Nanobody designs against PurS

The site on PurS, a subunit of phosphoribosylformylglycinamidine synthase, posed a problem of mixed chemistry. A strand rich in glutamates ran beside a helix, with leucine and phenylalanine side chains among the charges. A binder had to cover nonpolar surface while leaving the neighbouring polar groups either partnered or wet.

Target sequence: MARVVVDVMLKPEILDPQGQAVQRALPRLGFEGISDVRQGKRFELEVEGPVDAAALARIHELAETFLANTVIEDFTVRVQDADGSERPAGDGSPHGGNTGNATSEGAVA

Starting nanobody (VHH): EVQLVESGGGLVQPGRSLTLSCAASGFIDDSYLMGWYRQAPGKQRELVAAIAYNIKIYADSVKGRFTISRDNAKNSIYLQMNSLRPEDTALYYCARIEPNRGLYNPSYWGQGTQVTVSS

Predicted starting complex, target first:
Amino acid sequence: MARVVVDVMLKPEILDPQGQAVQRALPRLGFEGISDVRQGKRFELEVEGPVDAAALARIHELAETFLANTVIEDFTVRVQDADGSERPAGDGSPHGGNTGNATSEGAVA
Amino acid sequence: EVQLVESGGGLVQPGRSLTLSCAASGFIDDSYLMGWYRQAPGKQRELVAAIAYNIKIYADSVKGRFTISRDNAKNSIYLQMNSLRPEDTALYYCARIEPNRGLYNPSYWGQGTQVTVSS
Repeated sequence: MARVVVDVMLKPEILDPQGQAVQRALPRLGFEGISDVRQGKRFELEVEGPVDAAALARIHELAETFLANTVIEDFTVRVQDADGSERPAGDGSPHGGNTGNATSEGAVA
Repeated sequence: EVQLVESGGGLVQPGRSLTLSCAASGFIDDSYLMGWYRQAPGKQRELVAAIAYNIKIYADSVKGRFTISRDNAKNSIYLQMNSLRPEDTALYYCARIEPNRGLYNPSYWGQGTQVTVSS
């Protein structure tokens, strides 16, 4: 049973009010030198069957359509192996130029 | 238009199991993200589980205890709830999640089915 992780973050140009509130509080708590704070969402997907190219394409579609608001957010996709390690399998790019196996790099571009 | 009807709720003791069903009157293909949500008294509605294709998402609080599934022949989704706890007590809703609305604001809901877990 493979797990796929989708992390969703606001685009760099989008203001993150919750991150700004945390950043503003840090000096009062004794933490200096932190110049920015941004928050994101982590989705852990349970995939029945193999995580092949077709499965990754479906996951990218789900992330783009349902997990992220792509007007203001980017996402990254990682495959979690049986030992719990994670390897890259794509990002918020709507276009996958590589048809090869997604072994952590260059699967989606 | 899709109508969703939940069933299978009830009163059970902690540690027991229930299966919730959601029958859809309209077409549900594999690409729609379907989900179960719950609302405990005084709390906001929260995601429990969602399914599209062979891909499932679970809230952390239910991982390993609950299983979402789909039967396309019956145009239905199910929630198998094992090892029930008092904190699982809630009104459970079936929902269809619409594109670009996110997991937290589905457009189509059922009426809900009550699950009560107590001694």

All structures and binding outcomes here were computed, and none was measured. Numbering runs sequentially along each chain, with no antibody scheme applied. Each design was built on and compared with the template, meaning the best design up to that point.

1. Tyr58→Arg was evaluated and predicted to bind about as strongly as the template. In the binder's CDR2, the tyrosine had rested against target Glu46, and arginine formed a salt bridge with that same residue. An ion pair, with its cost in desolvation, was apparently an even trade for ring packing, and Tyr58 stayed.

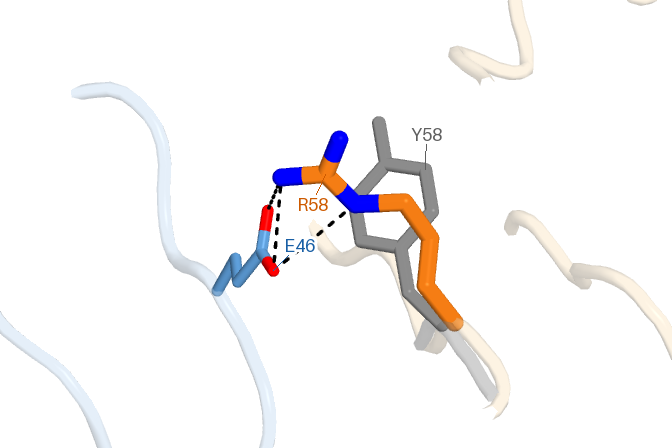
Tyr58→Arg beside target Glu46, with the old side chain in gray, the new one in orange and the target in blue. Throughout, dashed lines are the polar contacts of just the one model drawn; the text counts only contacts that most of the models share.

2. For Asn54→Gly, predicted affinity was far lower than the template's. This CDR2 asparagine had paired backbone to backbone with target Glu48, and its side chain also hydrogen-bonded to the Glu48 main chain. The variant could not be placed reliably. Glycine presumably both removed the side-chain bond and loosened the loop.

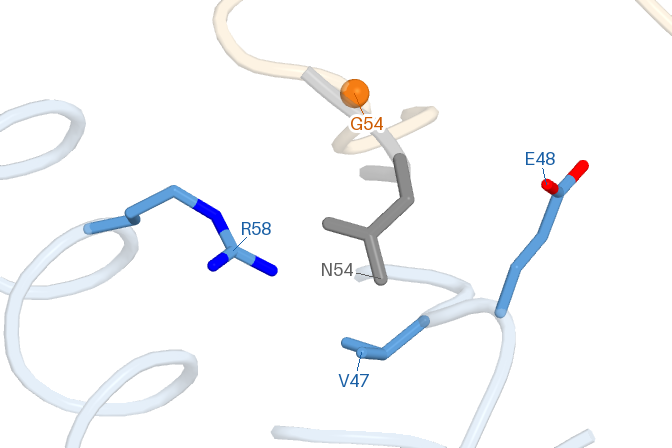
Asn54→Gly with target Val47, Glu48 and Arg58.

3. Asn54→Ile made the nanobody bind far worse in the prediction, and no dependable binding mode emerged. Isoleucine offered bulk, but its branched hydrocarbon could not replace the amide's hydrogen bond to the backbone of target Glu48.

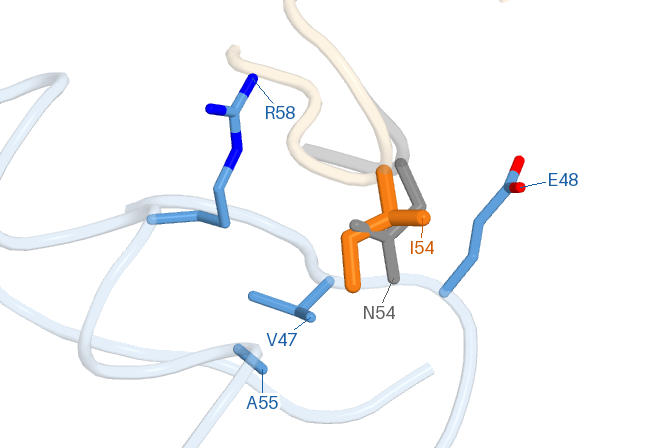
Asn54→Ile with target Val47, Glu48, Ala55 and Arg58.

4. The Asn100→Asp design's affinity was estimated to be close to the template's. In CDR3, Asn100 had shared a main-chain hydrogen bond with target Thr65, whereas aspartate only grazed that residue. The contacts did not explain why this loss cost so little. Asn100 was retained.

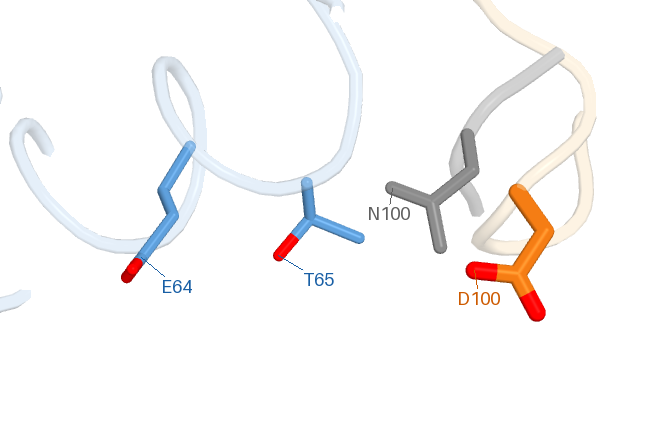
Asn100→Asp with target Glu64 and Thr65.

5. Pro99→Arg left the modelled binder about as sticky as the template. The CDR3 proline had lain against target Thr65 and Phe66. Arginine kept Thr65 and gave up Phe66, but packed against target Glu61 and formed a salt bridge with it. Gain and loss seemed to cancel, and the template was unchanged.

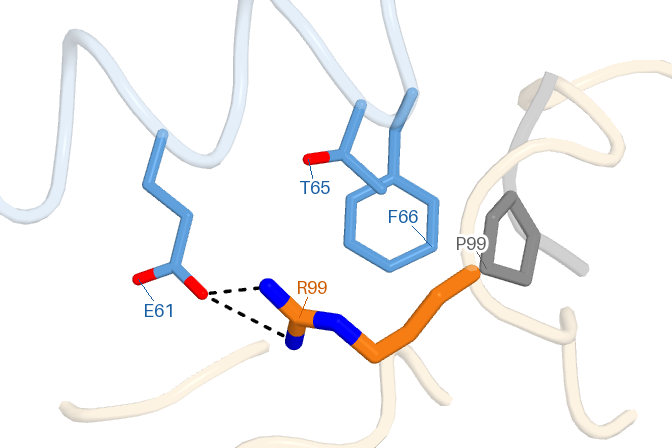
Pro99→Arg with target Glu61, Thr65 and Phe66.

6. Asn54→Leu, on evaluation, was predicted to bind far more weakly than the template. The hydrogen bonds to target Glu48 gave way to an uncertain placement of the whole binder. Because leucine roughly matches asparagine in shape, this result, with those for glycine and isoleucine, suggested that the position needed a hydrogen-bonding side chain.

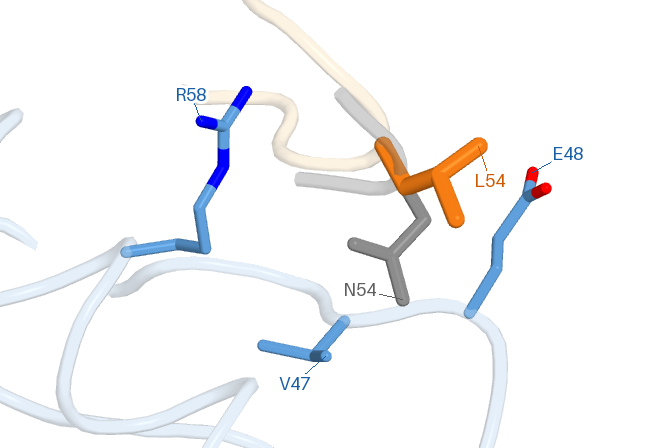
Asn54→Leu with target Val47, Glu48 and Arg58.

7. For Tyr104→Met, computed affinity was similar to the template's. The CDR3 tyrosine had only brushed target Phe43, and methionine found no persistent partner. There was probably little to lose at so marginal a contact, and Tyr104 remained.

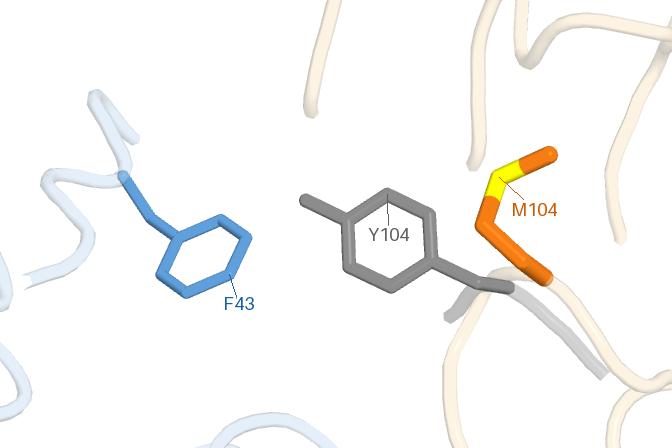
Tyr104→Met with target Phe43.

8. Leu33→Lys and Pro99→Trp together made predicted binding far worse. Leu33 in CDR1 and Pro99 had both leaned on target Phe66, with the proline also meeting Thr65, and the variant had no trustworthy pose. A charge beside the phenyl ring or an oversized indole could each have disrupted this patch, but their effects could not be separated.

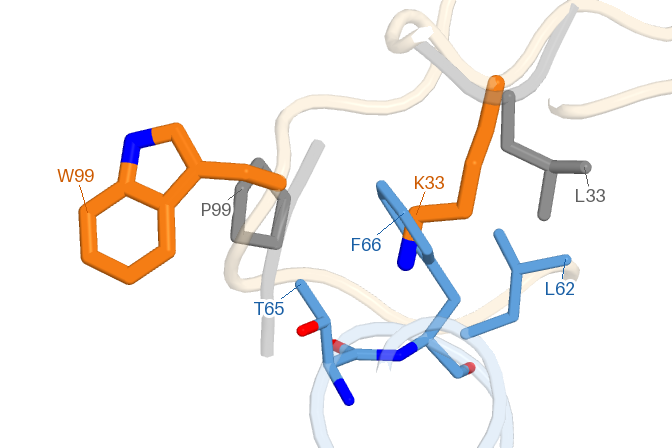
Leu33→Lys and Pro99→Trp, laid onto the template's pose, with target Leu62, Thr65 and Phe66.

9. With Tyr53→Gln and Ile97→Phe, affinity was estimated to be lower than the template's. Tyr53 in CDR2 had packed against target Arg58, and Ile97 in CDR3 against target Phe66. The new complex was too uncertain to read contacts from. Losing an aromatic face beside the arginine, crowding Phe66, or both might have been responsible.

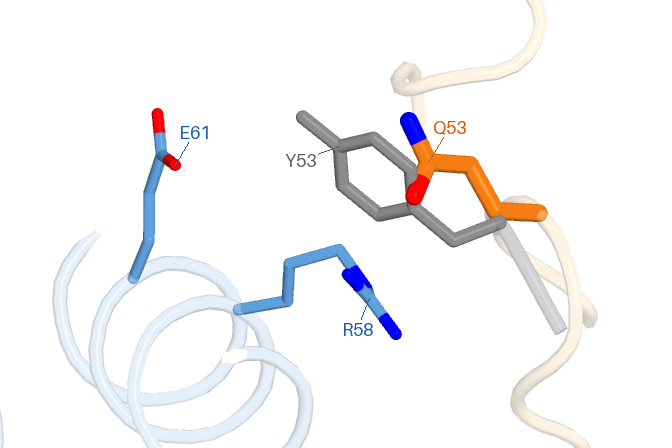
Tyr53→Gln with target Arg58 and Glu61.

10. Ile55→Arg with Ile97→Trp rendered the modelled binder far less sticky. Ile55 in CDR2 had nestled between strand and helix, among target Leu45, Arg58, Ile59 and Leu62, while Ile97 met target Phe66. No convincing pose remained. Burying a charge in that largely nonpolar hollow was a plausible cause, although the bulky tryptophan could also have contributed.

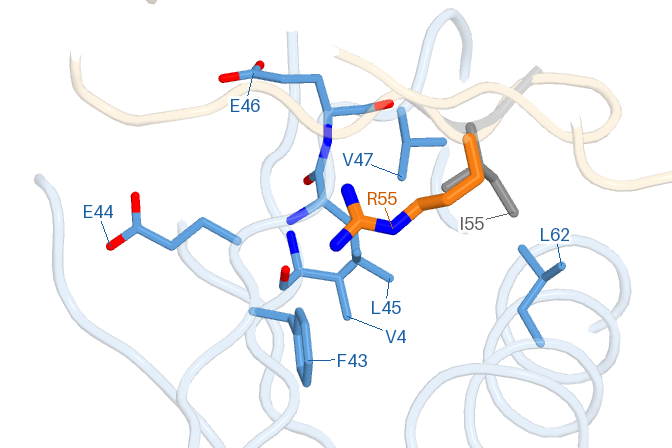
Ile55→Arg, laid onto the template's pose, with target residues including Leu45, Val47 and Leu62.

11. Pro99→Ser was tested and predicted to bind more weakly than the template. Serine made only glancing contact with target Thr65 and Phe66, where proline had fitted closely. Since arginine had been tolerated here, the proline ring itself seemed dispensable, provided its replacement made enough contact with the target helix.

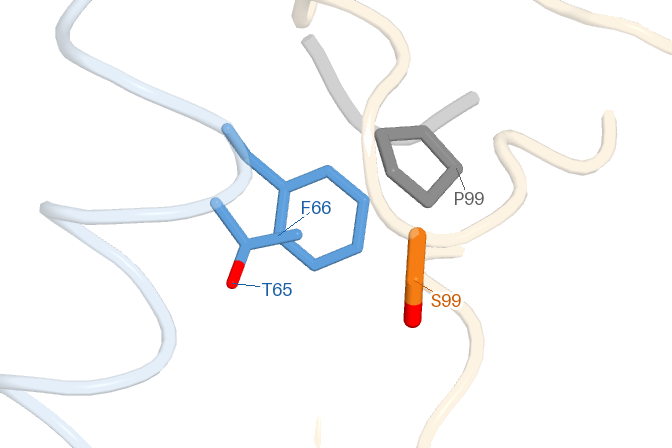
Pro99→Ser with target Thr65 and Phe66.

12. For Leu103→Ile, predicted affinity was higher than the template's. The CDR3 leucine had contacted target Phe43. Isoleucine kept that contact, reached target Leu67 and gained a main-chain hydrogen bond with target Phe66. Moving the branch nearer the backbone may have settled the loop more snugly against this hydrophobic patch. This design became the template.

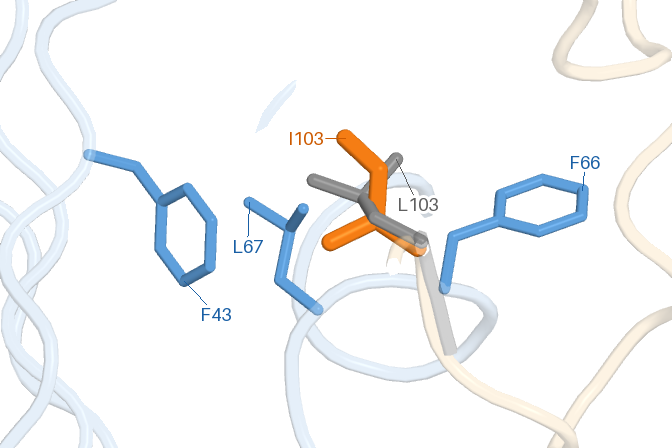
Leu103→Ile with target Phe43, Phe66 and Leu67.

13. Ile57→Glu made computed binding far worse than that of the new template. The CDR2 isoleucine had covered target Leu45, and the variant could not be positioned with confidence. A carboxylate was probably a poor partner for that leucine, especially with target Glu44 and Glu46 on either side of it.

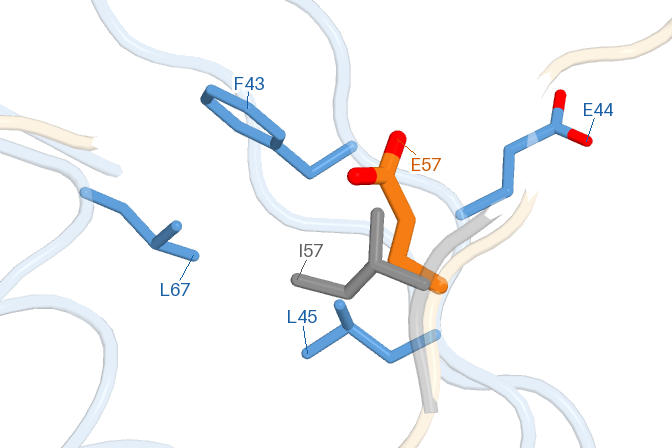
Ile57→Glu with target Phe43, Glu44, Leu45 and Leu67.

14. The affinity of Pro99→Arg, now alongside binder Ile103, was estimated to be close to the template's. Here proline rested on target Thr65 alone, while arginine touched both Thr65 and Phe66 and formed a salt bridge with target Glu61. The added contacts brought no clear benefit, perhaps because ordering a long, flexible side chain offset them. Pro99 stayed.

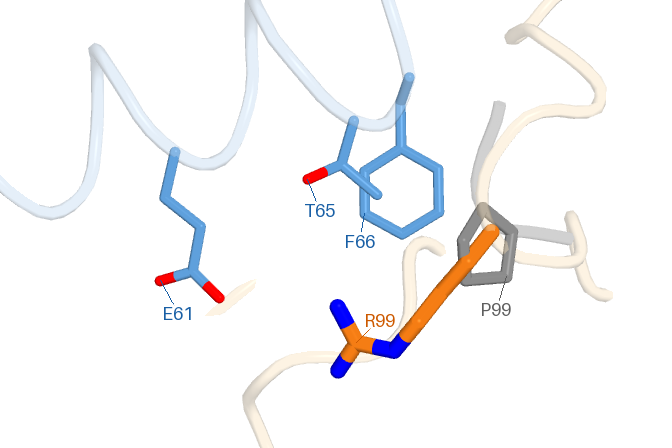
Pro99→Arg beside target Glu61, Thr65 and Phe66.

15. Ile57→Met rendered the binder less sticky in the prediction. Methionine preserved the contact with target Leu45 and extended to target Leu67, so the contacts alone did not account for the decline. Taken with the glutamate result, it hinted that this position preferred a compact, branched hydrocarbon.

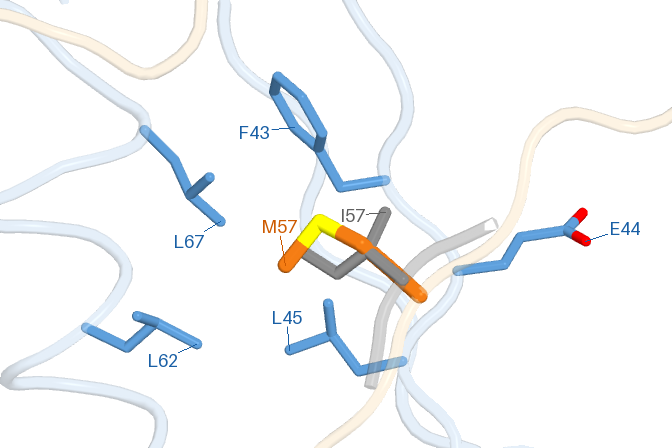
Ile57→Met with target Phe43, Glu44, Leu45, Leu62 and Leu67.

16. Asn100→Tyr was evaluated and predicted to bind more strongly than the template. Tyrosine kept the main-chain hydrogen bond with target Thr65 and also packed against that residue, as neither asparagine nor aspartate had done. The extra covered surface was a likely reason, though an unfavourable approach of binder Lys63 to target Arg3 also disappeared. Tyr100 joined Ile103 in the template.

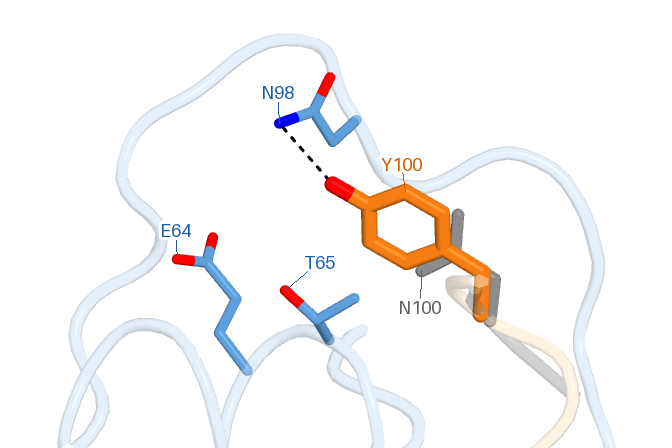
Asn100→Tyr, with the old binder laid onto the new pose, near target Glu64 and Thr65.

17. For Ala52→Phe with Asn54→Arg, predicted affinity was higher than the template's. In CDR2, alanine had scarcely reached target Leu62, whereas phenylalanine lay along the helix against Arg58, Glu61, Leu62 and Phe66. Binder Arg54 preserved the hydrogen bonds to target Glu48, added one to the backbone of target Pro50, packed against both and formed a salt bridge with target Asp52. Elsewhere, binder Asp30 gained a backbone hydrogen bond to target Arg58, and binder Leu33 met target Leu62. Arginine fitted the inferred need for a hydrogen-bond donor at position 54, but neither edit was tried alone, so the credit belonged to the pair. Both were kept.

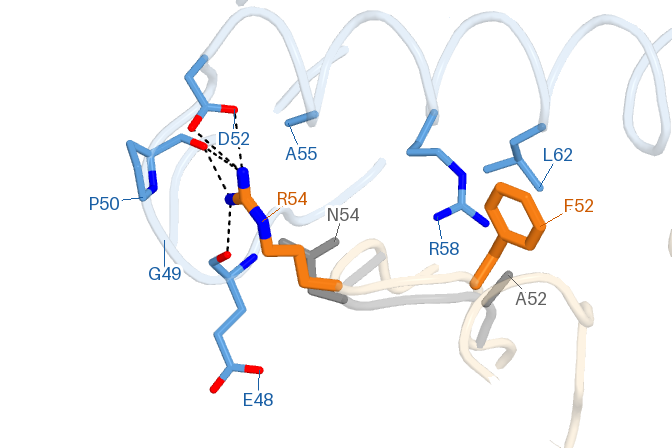
Ala52→Phe and Asn54→Arg with target residues including Glu48, Pro50, Asp52, Arg58 and Leu62.

The best design overall carried Ala52→Phe, Asn54→Arg, Asn100→Tyr and Leu103→Ile. It was predicted to bind far better than the starting nanobody, and its interface was modelled with confidence.

Final sequence: EVQLVESGGGLVQPGRSLTLSCAASGFIDDSYLMGWYRQAPGKQRELVAAIFYRIKIYADSVKGRFTISRDNAKNSIYLQMNSLRPEDTALYYCARIEPYRGIYNPSYWGQGTQVTVSS

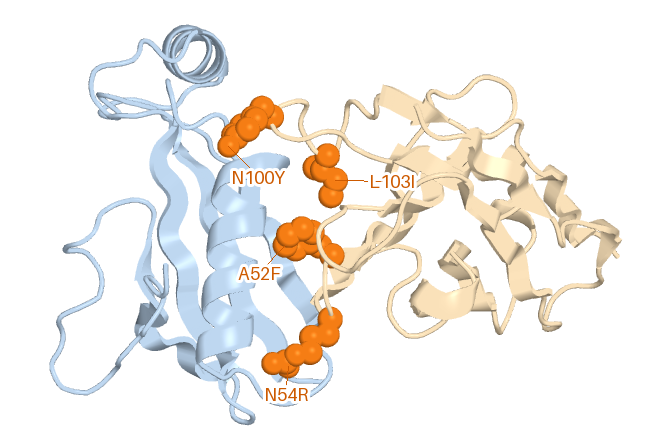
The whole final complex, with the target in pale blue, the binder in pale orange and the side chains that differ from the start as orange spheres.

The predictions favoured a binder whose CDR2 paired with the target's main chain, through position 54 at target Glu48 and Lys56 at target Glu46. Position 54 appeared to need a hydrogen-bond donor: asparagine served, as did arginine together with Phe52, whose ring covered the target helix. Binder Ile55 and Ile57 supplied branched hydrocarbon over target Leu45, while binder Leu33, Ile97 and Pro99 gathered around target Phe66. In CDR3, isoleucine was favoured at 103 against target Phe43 and Leu67, and tyrosine at 100 against target Thr65.

Binder positions 58 and 104 tolerated the replacements tried, and new salt bridges from 58 or 99 brought no predicted gain. The predictions argued against glycine or aliphatic side chains at 54, glutamate or methionine at 57, and serine at 99. More tentatively, because these edits came in pairs, they also disfavoured positive charge at 33 or 55, glutamine at 53, and large aromatic rings at 97 or 99.